# An antibody Fv against a Xanthomonadaceae aldehyde-activating protein

This site asks a binder to cover a largely polar surface. Its loops and helices expose threonine, glutamine, histidine and arginine, with a few alanines and leucines among them. Burying polar groups costs them their water, which hydrogen bonds and close fit must repay.

The target is an aldehyde-activating protein from Xanthomonadaceae, possibly a single domain of it. All structures and binding effects here are a model's predictions, plausible perhaps, but unmeasured.

Target sequence: MRQEATPLPLSIPACQPGHRPQLVTTHGAPHRYRIGGPAPATFHIECCRCGKATTPSTSRALTEGRWTEPTGQHRIPLSHLSRAREQLFAHLATAAHAA

Starting Fv: VH: QVQLQESGAELVRPGASVKLSCKASGYTFDDDYINWVKQRPGQGLEWIGNIDLDNGKINYNQKFKDKATLTVDKSSNTAYIQLSSPTSEDSAVYYCTRYENFIEYWGQGTTLTVSA VL: DIQLTQSPALMSASPGEKVTMTCSASSSVDLYYWYQQKPRSSPKPWIYLIARVASGVPARFSGSGSGTSYSLTISSMEAEDAATYYCQQAQSTPYTFGGGTKLELK

Predicted complex (target, then binder):
């Protein structure tokens, strides 16, 4: 998997003053969840100073909405990203077979 | 697999405080919230608030701040909603909900009936 | 608070008909959800955001919209689609739901 980090869009406020959250685009899939053709790009937002991220998603809009959600319920610890990504790709693999 | 098991139906008199429960089972995330949603017949759905299962942080819908009290018991992975001074307007189905990644899980709902 | 107005409140469709229902927000919303609810069941997540259908949702369902106006479309009505559909916003607290659109089989 290959990742690209960019600053948040200007319309998305930073989590706290002085923090520099990043929008991360991930290309490729976890090894066990290869689903045939090229894996879809996935997105998440993370901040190393907060130690928080959104769960990976194939939707940029959902990712941005989860980051800005005011209660914080759609943010996870950075250490949980790998498991969240595997869960996403397990779901994508199941949906591909059901089609 | 995450499951949300809500407590059984309740019939209470007006003014008799009631406490409903929502137990999360399966894989547990310390960073997850439990949301509570009220549904009256014919009235649609209202978000009451949420509570962090790990640290007990609460976000209330201001409409329910004086009616509902959200708590958690971290050791049993159970969230609670307590309704103070129930009236007939509190008769509803109460759902708890939780996200795991992109998947939203709903409890089966608890019917509360407040009768004279 | 962001108010969501769903229309119509009640509608009927025969098998095979195209169904469209709408959700209007009092302020611009980028983060919204659709739910399907059948009698004696909890609401089920149906469409995330504009157009992402949930796992297990038939391909005949789609969503669209932008700003303050969003819609859910069924390309060809089936009997199992009879239900009440709710939209929800999570743009700001309190989260709010639309009043629902009850879809009946004609």
């Amino acid at each position: 998997m290959r990742q690209e980090a960019t600053p948040l869009p200007l319309s998305i406020p930073a989590c706290q003053p002085g923090h520099r959250p990043q929008l991360v685009t991930t290309h490729g899939a976890p090894h066990r969840y290869r689903i045939g053709g090229p894996a879809p790009a996935t997105f998440h937002i993370e901040c190393c100073r907060c130690g928080k991220a959104t769960t990976p998603s194939t939707s940029r809009a959902l990712t941005e909405g989860r980051w800005t959600e005011p209660t914080g319920q759609h943010r996870i610890p950075l250490s949980h990203l790998s498991r969240a990504r595997e869960q996403l790709f397990a779901h994508l693999a199941t949906a591909a077979h059901a089609a | 697999q995450v499951q949300l098991q809500e407590s059984g139906a309740e019939l209470v008199r007006p003014g008799a405080s009631v406490k409903l429960s929502c137990k999360a089972s399966g894989y547990t995330f310390d960073d997850d919230y439990i949301n509570w949603v009220k549904q009256r017949p014919g009235q649609g759905l209202e978000w009451i608030g949420n509570i962090d299962l790990d640290n007990g942080k609460i976000n209330y819908n201001q409409k329910f701040k004086d009616k509902a009290t959200l708590t958690v018991d971290k050791s049993s992975n159970t969230a609670y909603i307590q309704l103070s001074s129930p009236t007939s307007e509190d008769s509803a189905v109460y759902y708890c909900t939780r996200y795991e990644n992109f998947i939203e899980y709903w409890g089966q709902g608890t019917t509360l009936t407040v009768s004279a | 608070d962001i108010q969501l107005t769903q229309s119509p409140a009640l509608m009927s469709a025969s098998p095979g008909e195209k169904v469209t229902m709408t959700c209007s927000a009092s302020s611009s919303v980028d983060l919204y959800y659709w739910y399907q609810q059948k009698p004696r069941s909890s609401p089920k997540p149906w469409i995330y955001l504009i157009a992402r259908v949930a796992s297990g949702v038939p391909a005949r369902f789609s969503g669209s919209g932008s700003g303050t106006s969003y819609s859910l479309t069924i390309s060809s009505m089936e009997a199992e689609d009879a239900a009440t559909y709710y939209c929800q916003q999570a743009q700001s607290t309190p989260y709010t739901f639309g009043g629902g659109t009850k879809l009946e089989l004609k």

Numbering runs sequentially along each chain. Binder residues are marked VH or VL, and unmarked residues belong to the target. Each mutant is built from, and compared with, the reference, the best design up to that point.

## The Thr71 loop and its surroundings

The first mutant changes VL leucine 31 to tyrosine. The leucine rests against Gly65. Predicted binding is weaker, and the model cannot place the mutant reliably. A long aromatic side chain may not fit so close to the target's helix.

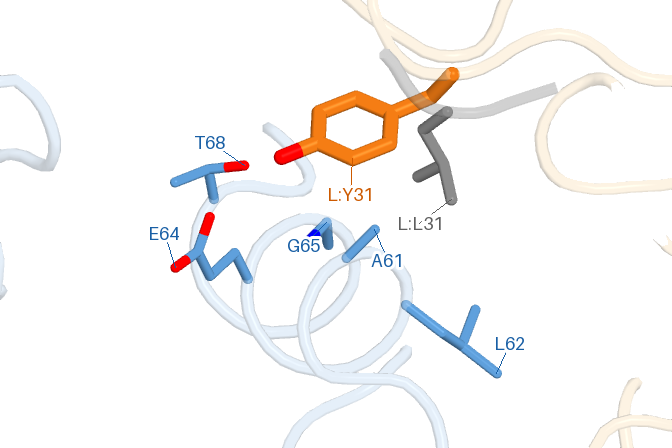
VL leucine 31 to tyrosine near Leu62 and Gly65, with the old side chain gray, the new one orange and target residues blue. The close-ups each come from a single predicted structure, whose polar contacts are dashed; the text follows the consensus of the predictions, so the two can differ.

Next comes VH tyrosine 33 to threonine. The tyrosine hydrogen-bonds to the Thr71 backbone and lies against Gly72 and Gln73. Predicted affinity decreases, with no dependable pose. Threonine keeps a hydroxyl but probably lacks the reach and flat surface to cover this loop.

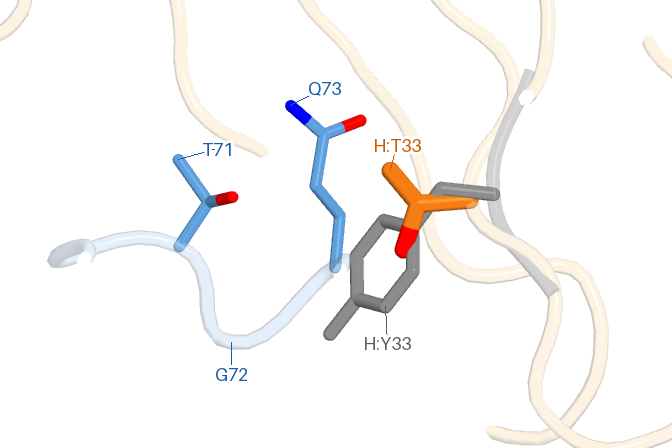
VH tyrosine 33 to threonine beside Thr71, Gly72 and Gln73.

VH glutamate 100 to phenylalanine is paired with VL tyrosine 95 to tryptophan. The glutamate hydrogen-bonds to Gln87, and the tyrosine to Glu69 and Gln73. The mutant is a poorer predicted binder, and its placement is uncertain. Both substitutions remove hydrogen-bonding groups, so either could be responsible.

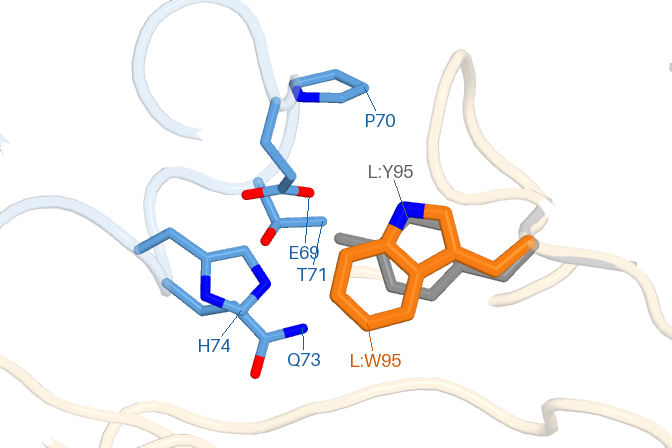
VL tyrosine 95 to tryptophan near Glu69 and Gln73, overlaid on the reference pose.

VH tyrosine 27 to threonine replaces a ring that leans on Arg83. Predicted binding is about the same, so the reference stays. The threonine has no lasting target contact, while VL Tyr95 gains a hydrogen bond to Thr71. The ring's contact seems dispensable.

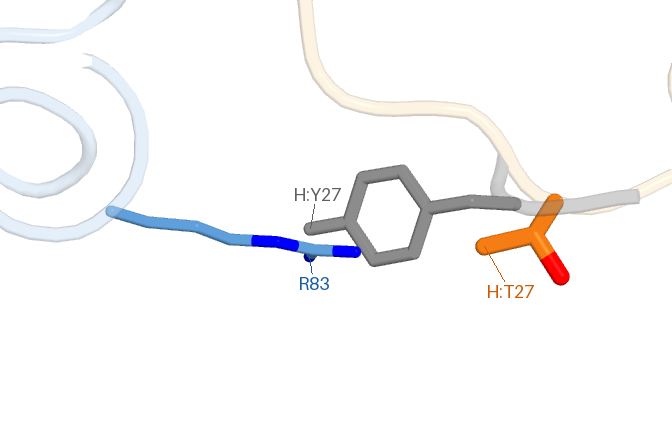
VH tyrosine 27 to threonine beside Arg83.

Another mutant combines VH tyrosine 33 to glutamate with VL tyrosine 95 to tryptophan, replacing two tyrosines that meet Gln73. The pair is predicted to weaken binding, and no trustworthy pose emerges. Glutamate offers no ring and tryptophan no hydroxyl, but their effects cannot be separated.

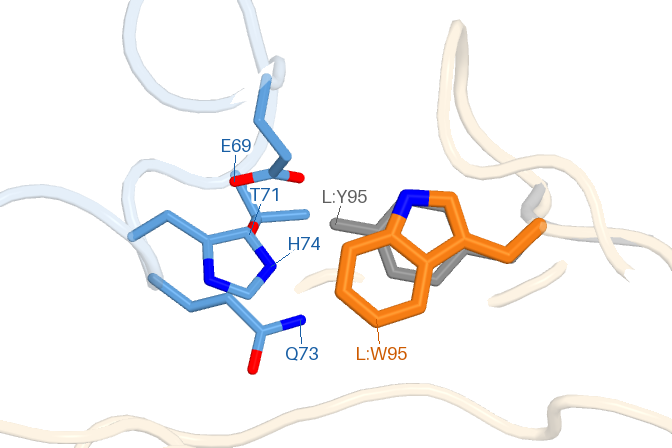
VL tyrosine 95 to tryptophan near Glu69, Thr71 and Gln73, overlaid on the reference pose.

VH tyrosine 33 to lysine, also with VL tyrosine 95 to tryptophan, alters the same loop contacts with the opposite charge. Predicted affinity decreases, again without a settled pose. Neither charge compensates, though the shared tryptophan could account for both results.

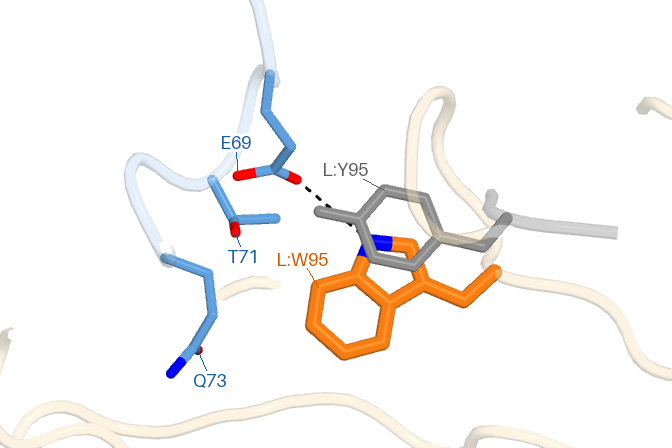
VL tyrosine 95 to tryptophan beside Glu69, Thr71 and Gln73.

## The CDR2 edges and VH CDR3

VL arginine 52 to threonine replaces a long, charged side chain that only grazes Thr58. Predicted binding is stronger, and this mutant becomes the reference. The threonine makes no persistent contact, but VH Asn101 now lies against Gln87 and VL Tyr95 hydrogen-bonds to Thr71. Removing a poorly partnered charge may let the Fv settle better, although the contacts do not establish this.

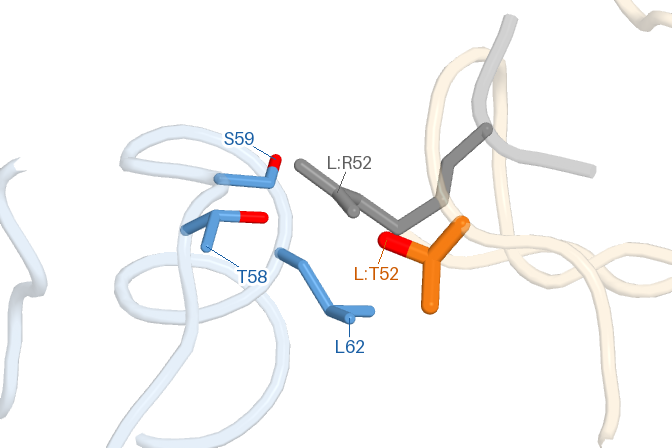
VL arginine 52 to threonine near Thr58, Ser59 and Leu62.

VH asparagine 35 to threonine comes with VH phenylalanine 102 to methionine. The asparagine hydrogen-bonds to Gln73, and in this reference the phenylalanine sits against Leu88 and His91. Predicted affinity is essentially unchanged, and neither substitution is kept. The threonine retains the Gln73 bond, while the methionine only brushes Thr55 and Arg66. VH Asn101 loses its bonds to Thr55 and Gln87, but VH Asn50 gains one to Gln73, so gains and losses may cancel.

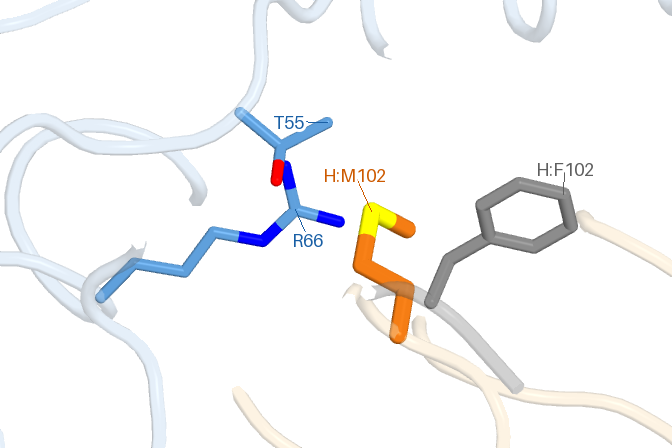
VH phenylalanine 102 to methionine near Thr55 and Arg66, with the reference overlaid on the mutant's pose.

VH phenylalanine 102 to serine, made alone, takes the same ring away from Leu88 and His91. This is a poorer predicted binder. The serine hydrogen-bonds to Thr55 and Arg66, while VH Asn101 loses Thr55 and VL Leu31 loses Arg66. The new bonds apparently cannot replace nonpolar bulk, which methionine would largely preserve.

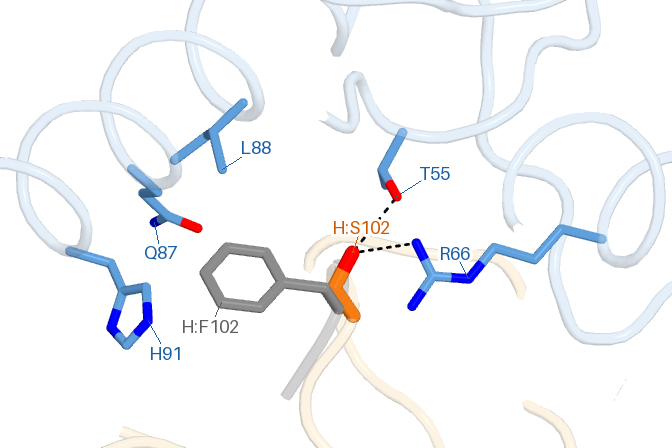
VH phenylalanine 102 to serine among Thr55, Arg66, Leu88 and His91.

VH asparagine 59 to methionine changes a residue lying against Thr71. The substitution is predicted to weaken binding. Methionine still touches Thr71, and VH Glu100 even gains a salt bridge to Arg83, so the contacts leave the loss unexplained.

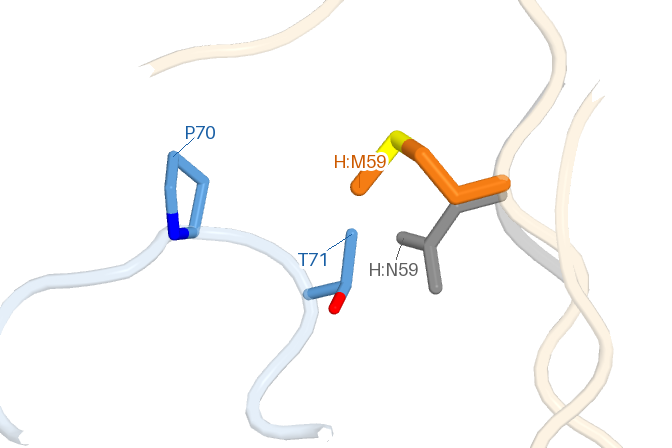
VH asparagine 59 to methionine beside Pro70 and Thr71.

VH phenylalanine 102 to proline is combined with VL tyrosine 33 to asparagine. The phenylalanine contacts Leu88 and His91, and the tyrosine lightly touches Arg66 and His74. Predicted binding is much weaker, with no reliable placement. Two aromatic rings are gone and proline may distort the CDR3 loop, but neither substitution is isolated.

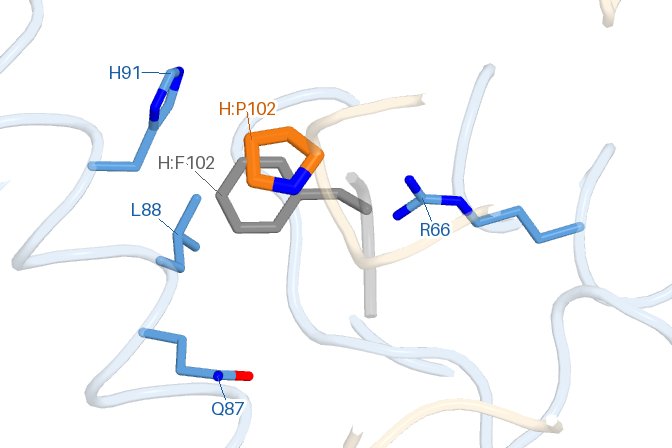
VH phenylalanine 102 to proline near Arg66, Leu88 and His91.

VH asparagine 101 to tyrosine replaces a residue hydrogen-bonded to Thr55, Gln87 and the Ala84 backbone. Predicted affinity increases, making this the new reference. The tyrosine lies against Ile76, His80, Arg83, Ala84 and Gln87, and hydrogen-bonds to His80. The backbones of VH Glu100 and VH Phe102 also gain bonds to Gln87. The ring probably fills space that asparagine leaves open while still offering a polar tip.

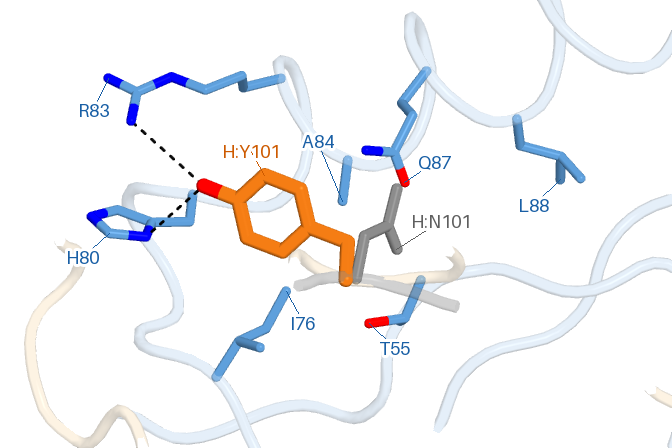
VH asparagine 101 to tyrosine among Ile76, His80, Arg83, Ala84 and Gln87.

## Hydrogen bonds to Thr71 and Gln73

VL serine 55 to asparagine accompanies VL tyrosine 95 to asparagine. The serine skims His91, while the tyrosine hydrogen-bonds to Glu69, Thr71 and Gln73. The mutant is a far poorer predicted binder. VL Asn55 has no stable contact, VL Asn95 keeps only Gln73, and the Fv shifts. VL Ala90 and VL Gln91 form new bonds, but VH Asn35 loses Gln73, VH Asn50 its bond to Thr71, and VH Tyr99 its contact with His74. Losing the tyrosine is the likelier cause, though it is not tested alone.

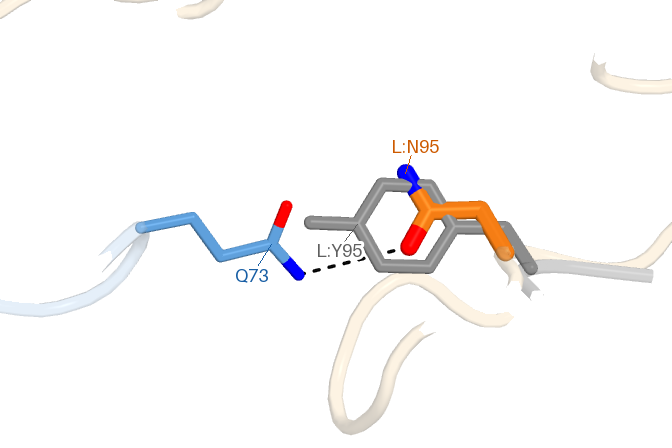
VL tyrosine 95 to asparagine beside Gln73, with the reference overlaid on the mutant's pose.

VH asparagine 35 to serine shortens another hydrogen-bond partner of Gln73. Predicted binding holds roughly level, and the reference stands. Serine keeps the bond, as threonine does, and VH Trp47 gains contact with Thr71. A small polar side chain seems sufficient here.

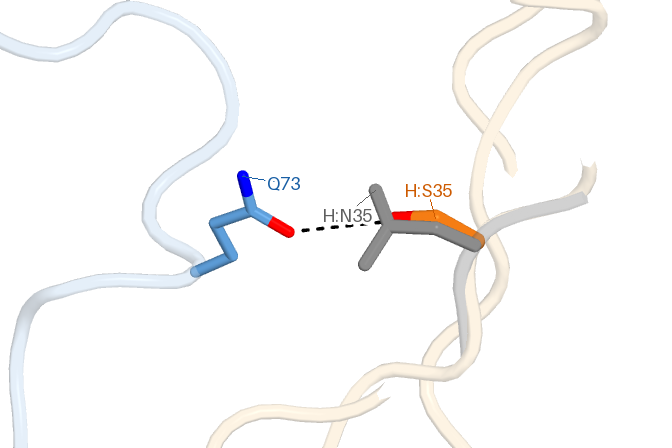
VH asparagine 35 to serine beside Gln73.

VH lysine 57 to asparagine replaces a residue hydrogen-bonded to the Thr71 backbone. Predicted affinity hardly moves, and the substitution is not kept. The asparagine just reaches Pro70, while VH Tyr33 gains packing with Thr71 and VL Leu49 and VL Thr52 gain bonds to His91. The lysine's bond may be worth little, or these gains may offset it.

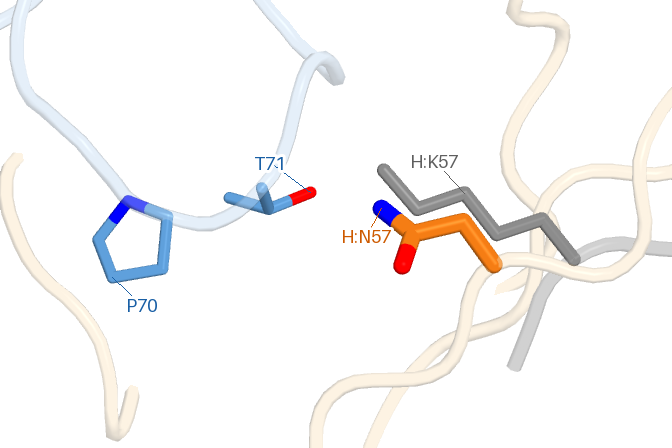
VH lysine 57 to asparagine near Pro70 and Thr71.

## The helix carrying Gln87 and His91

VH glutamate 100 to phenylalanine returns, now with VH isoleucine 103 to phenylalanine. The glutamate bonds to Gln87 through its backbone, and the isoleucine rests against the same residue. Together they are predicted to strengthen binding, and both enter the reference. VH Phe100 keeps the backbone bond, and VH Phe103 covers Gln87 and His91. VH Phe102 gains contact with Ser57 and Leu62 and a backbone bond to Arg66. The rings may seat the loop more snugly, but neither can be credited alone. The result also casts suspicion on the tryptophan in the earlier VH Phe100 mutant, although the background differs.

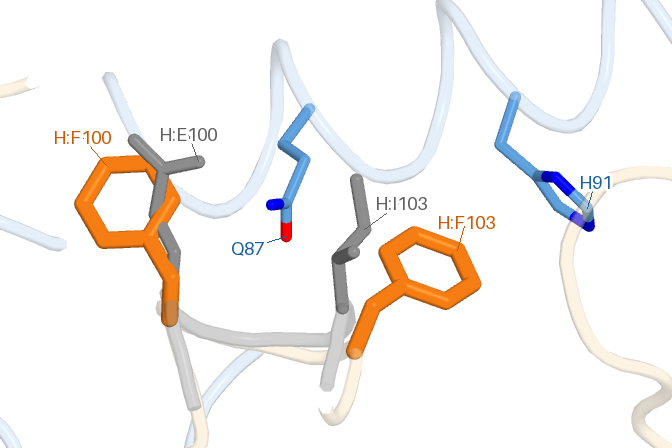
VH glutamate 100 to phenylalanine and VH isoleucine 103 to phenylalanine near Gln87 and His91.

VH tyrosine 101 to glutamine is made with VH phenylalanine 103 to leucine. The tyrosine spans Thr55, Ile76 and the helix from His80 to Gln87, and the phenylalanine covers Gln87 and His91. Predicted affinity decreases sharply. The glutamine retains only Ala84 and Gln87, and the leucine makes only faint contact. VH Phe100 loses its Gln87 bond, and VH Phe102 trades Ser57 and Leu62 for Leu88 and His91. Lost aromatic surface is the likely reason, with each substitution's share unknown.

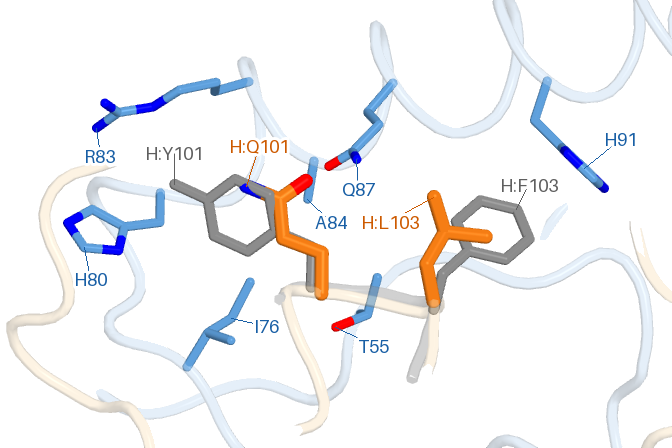
VH tyrosine 101 to glutamine and VH phenylalanine 103 to leucine near His80, Gln87 and His91.

## The resulting Fv

The best design carries VL arginine 52 to threonine, VH glutamate 100 to phenylalanine, VH asparagine 101 to tyrosine and VH isoleucine 103 to phenylalanine. Its predicted binding is far stronger than the starting Fv's, and its interface is modelled with confidence.

Final Fv: VH: QVQLQESGAELVRPGASVKLSCKASGYTFDDDYINWVKQRPGQGLEWIGNIDLDNGKINYNQKFKDKATLTVDKSSNTAYIQLSSPTSEDSAVYYCTRYFYFFEYWGQGTTLTVSA VL: DIQLTQSPALMSASPGEKVTMTCSASSSVDLYYWYQQKPRSSPKPWIYLIATVASGVPARFSGSGSGTSYSLTISSMEAEDAATYYCQQAQSTPYTFGGGTKLELK

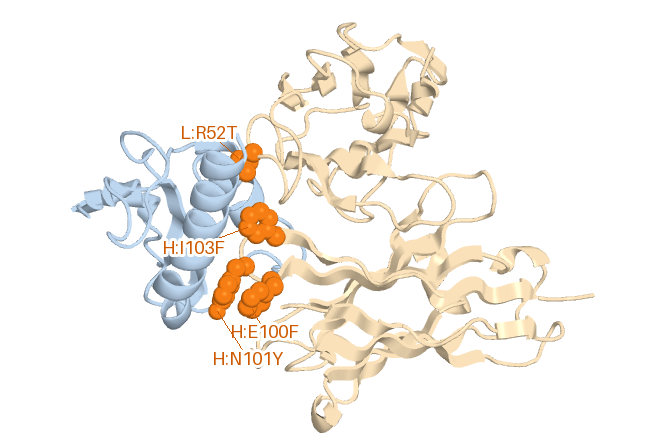
The whole final complex, with the target pale blue, the binder pale orange and the substituted side chains as orange spheres.

## What the target wants

At the loop from Glu69 to His74, the predictions favor keeping VH Tyr33 and VL Tyr95, which combine a ring with a hydrogen-bonding hydroxyl. Every mutant replacing either is a poorer predicted binder, though VL Tyr95 is only changed alongside other residues. VH position 35 accepts small polar partners for Gln73, while VH Tyr27 and VH Lys57 appear replaceable.

Along the helix from His80 to His91, the predictions favor an aromatic VH CDR3. Tyrosine at VH 101 has the clearest support, VH 102 suits a bulky nonpolar side chain, and phenylalanines at VH 100 and 103 help as a pair. At VL 52, threonine is preferred to arginine.

The predictions argue against tyrosine at VL 31, methionine at VH 59, and trading the interface's central rings for small polar residues, even where these form new hydrogen bonds.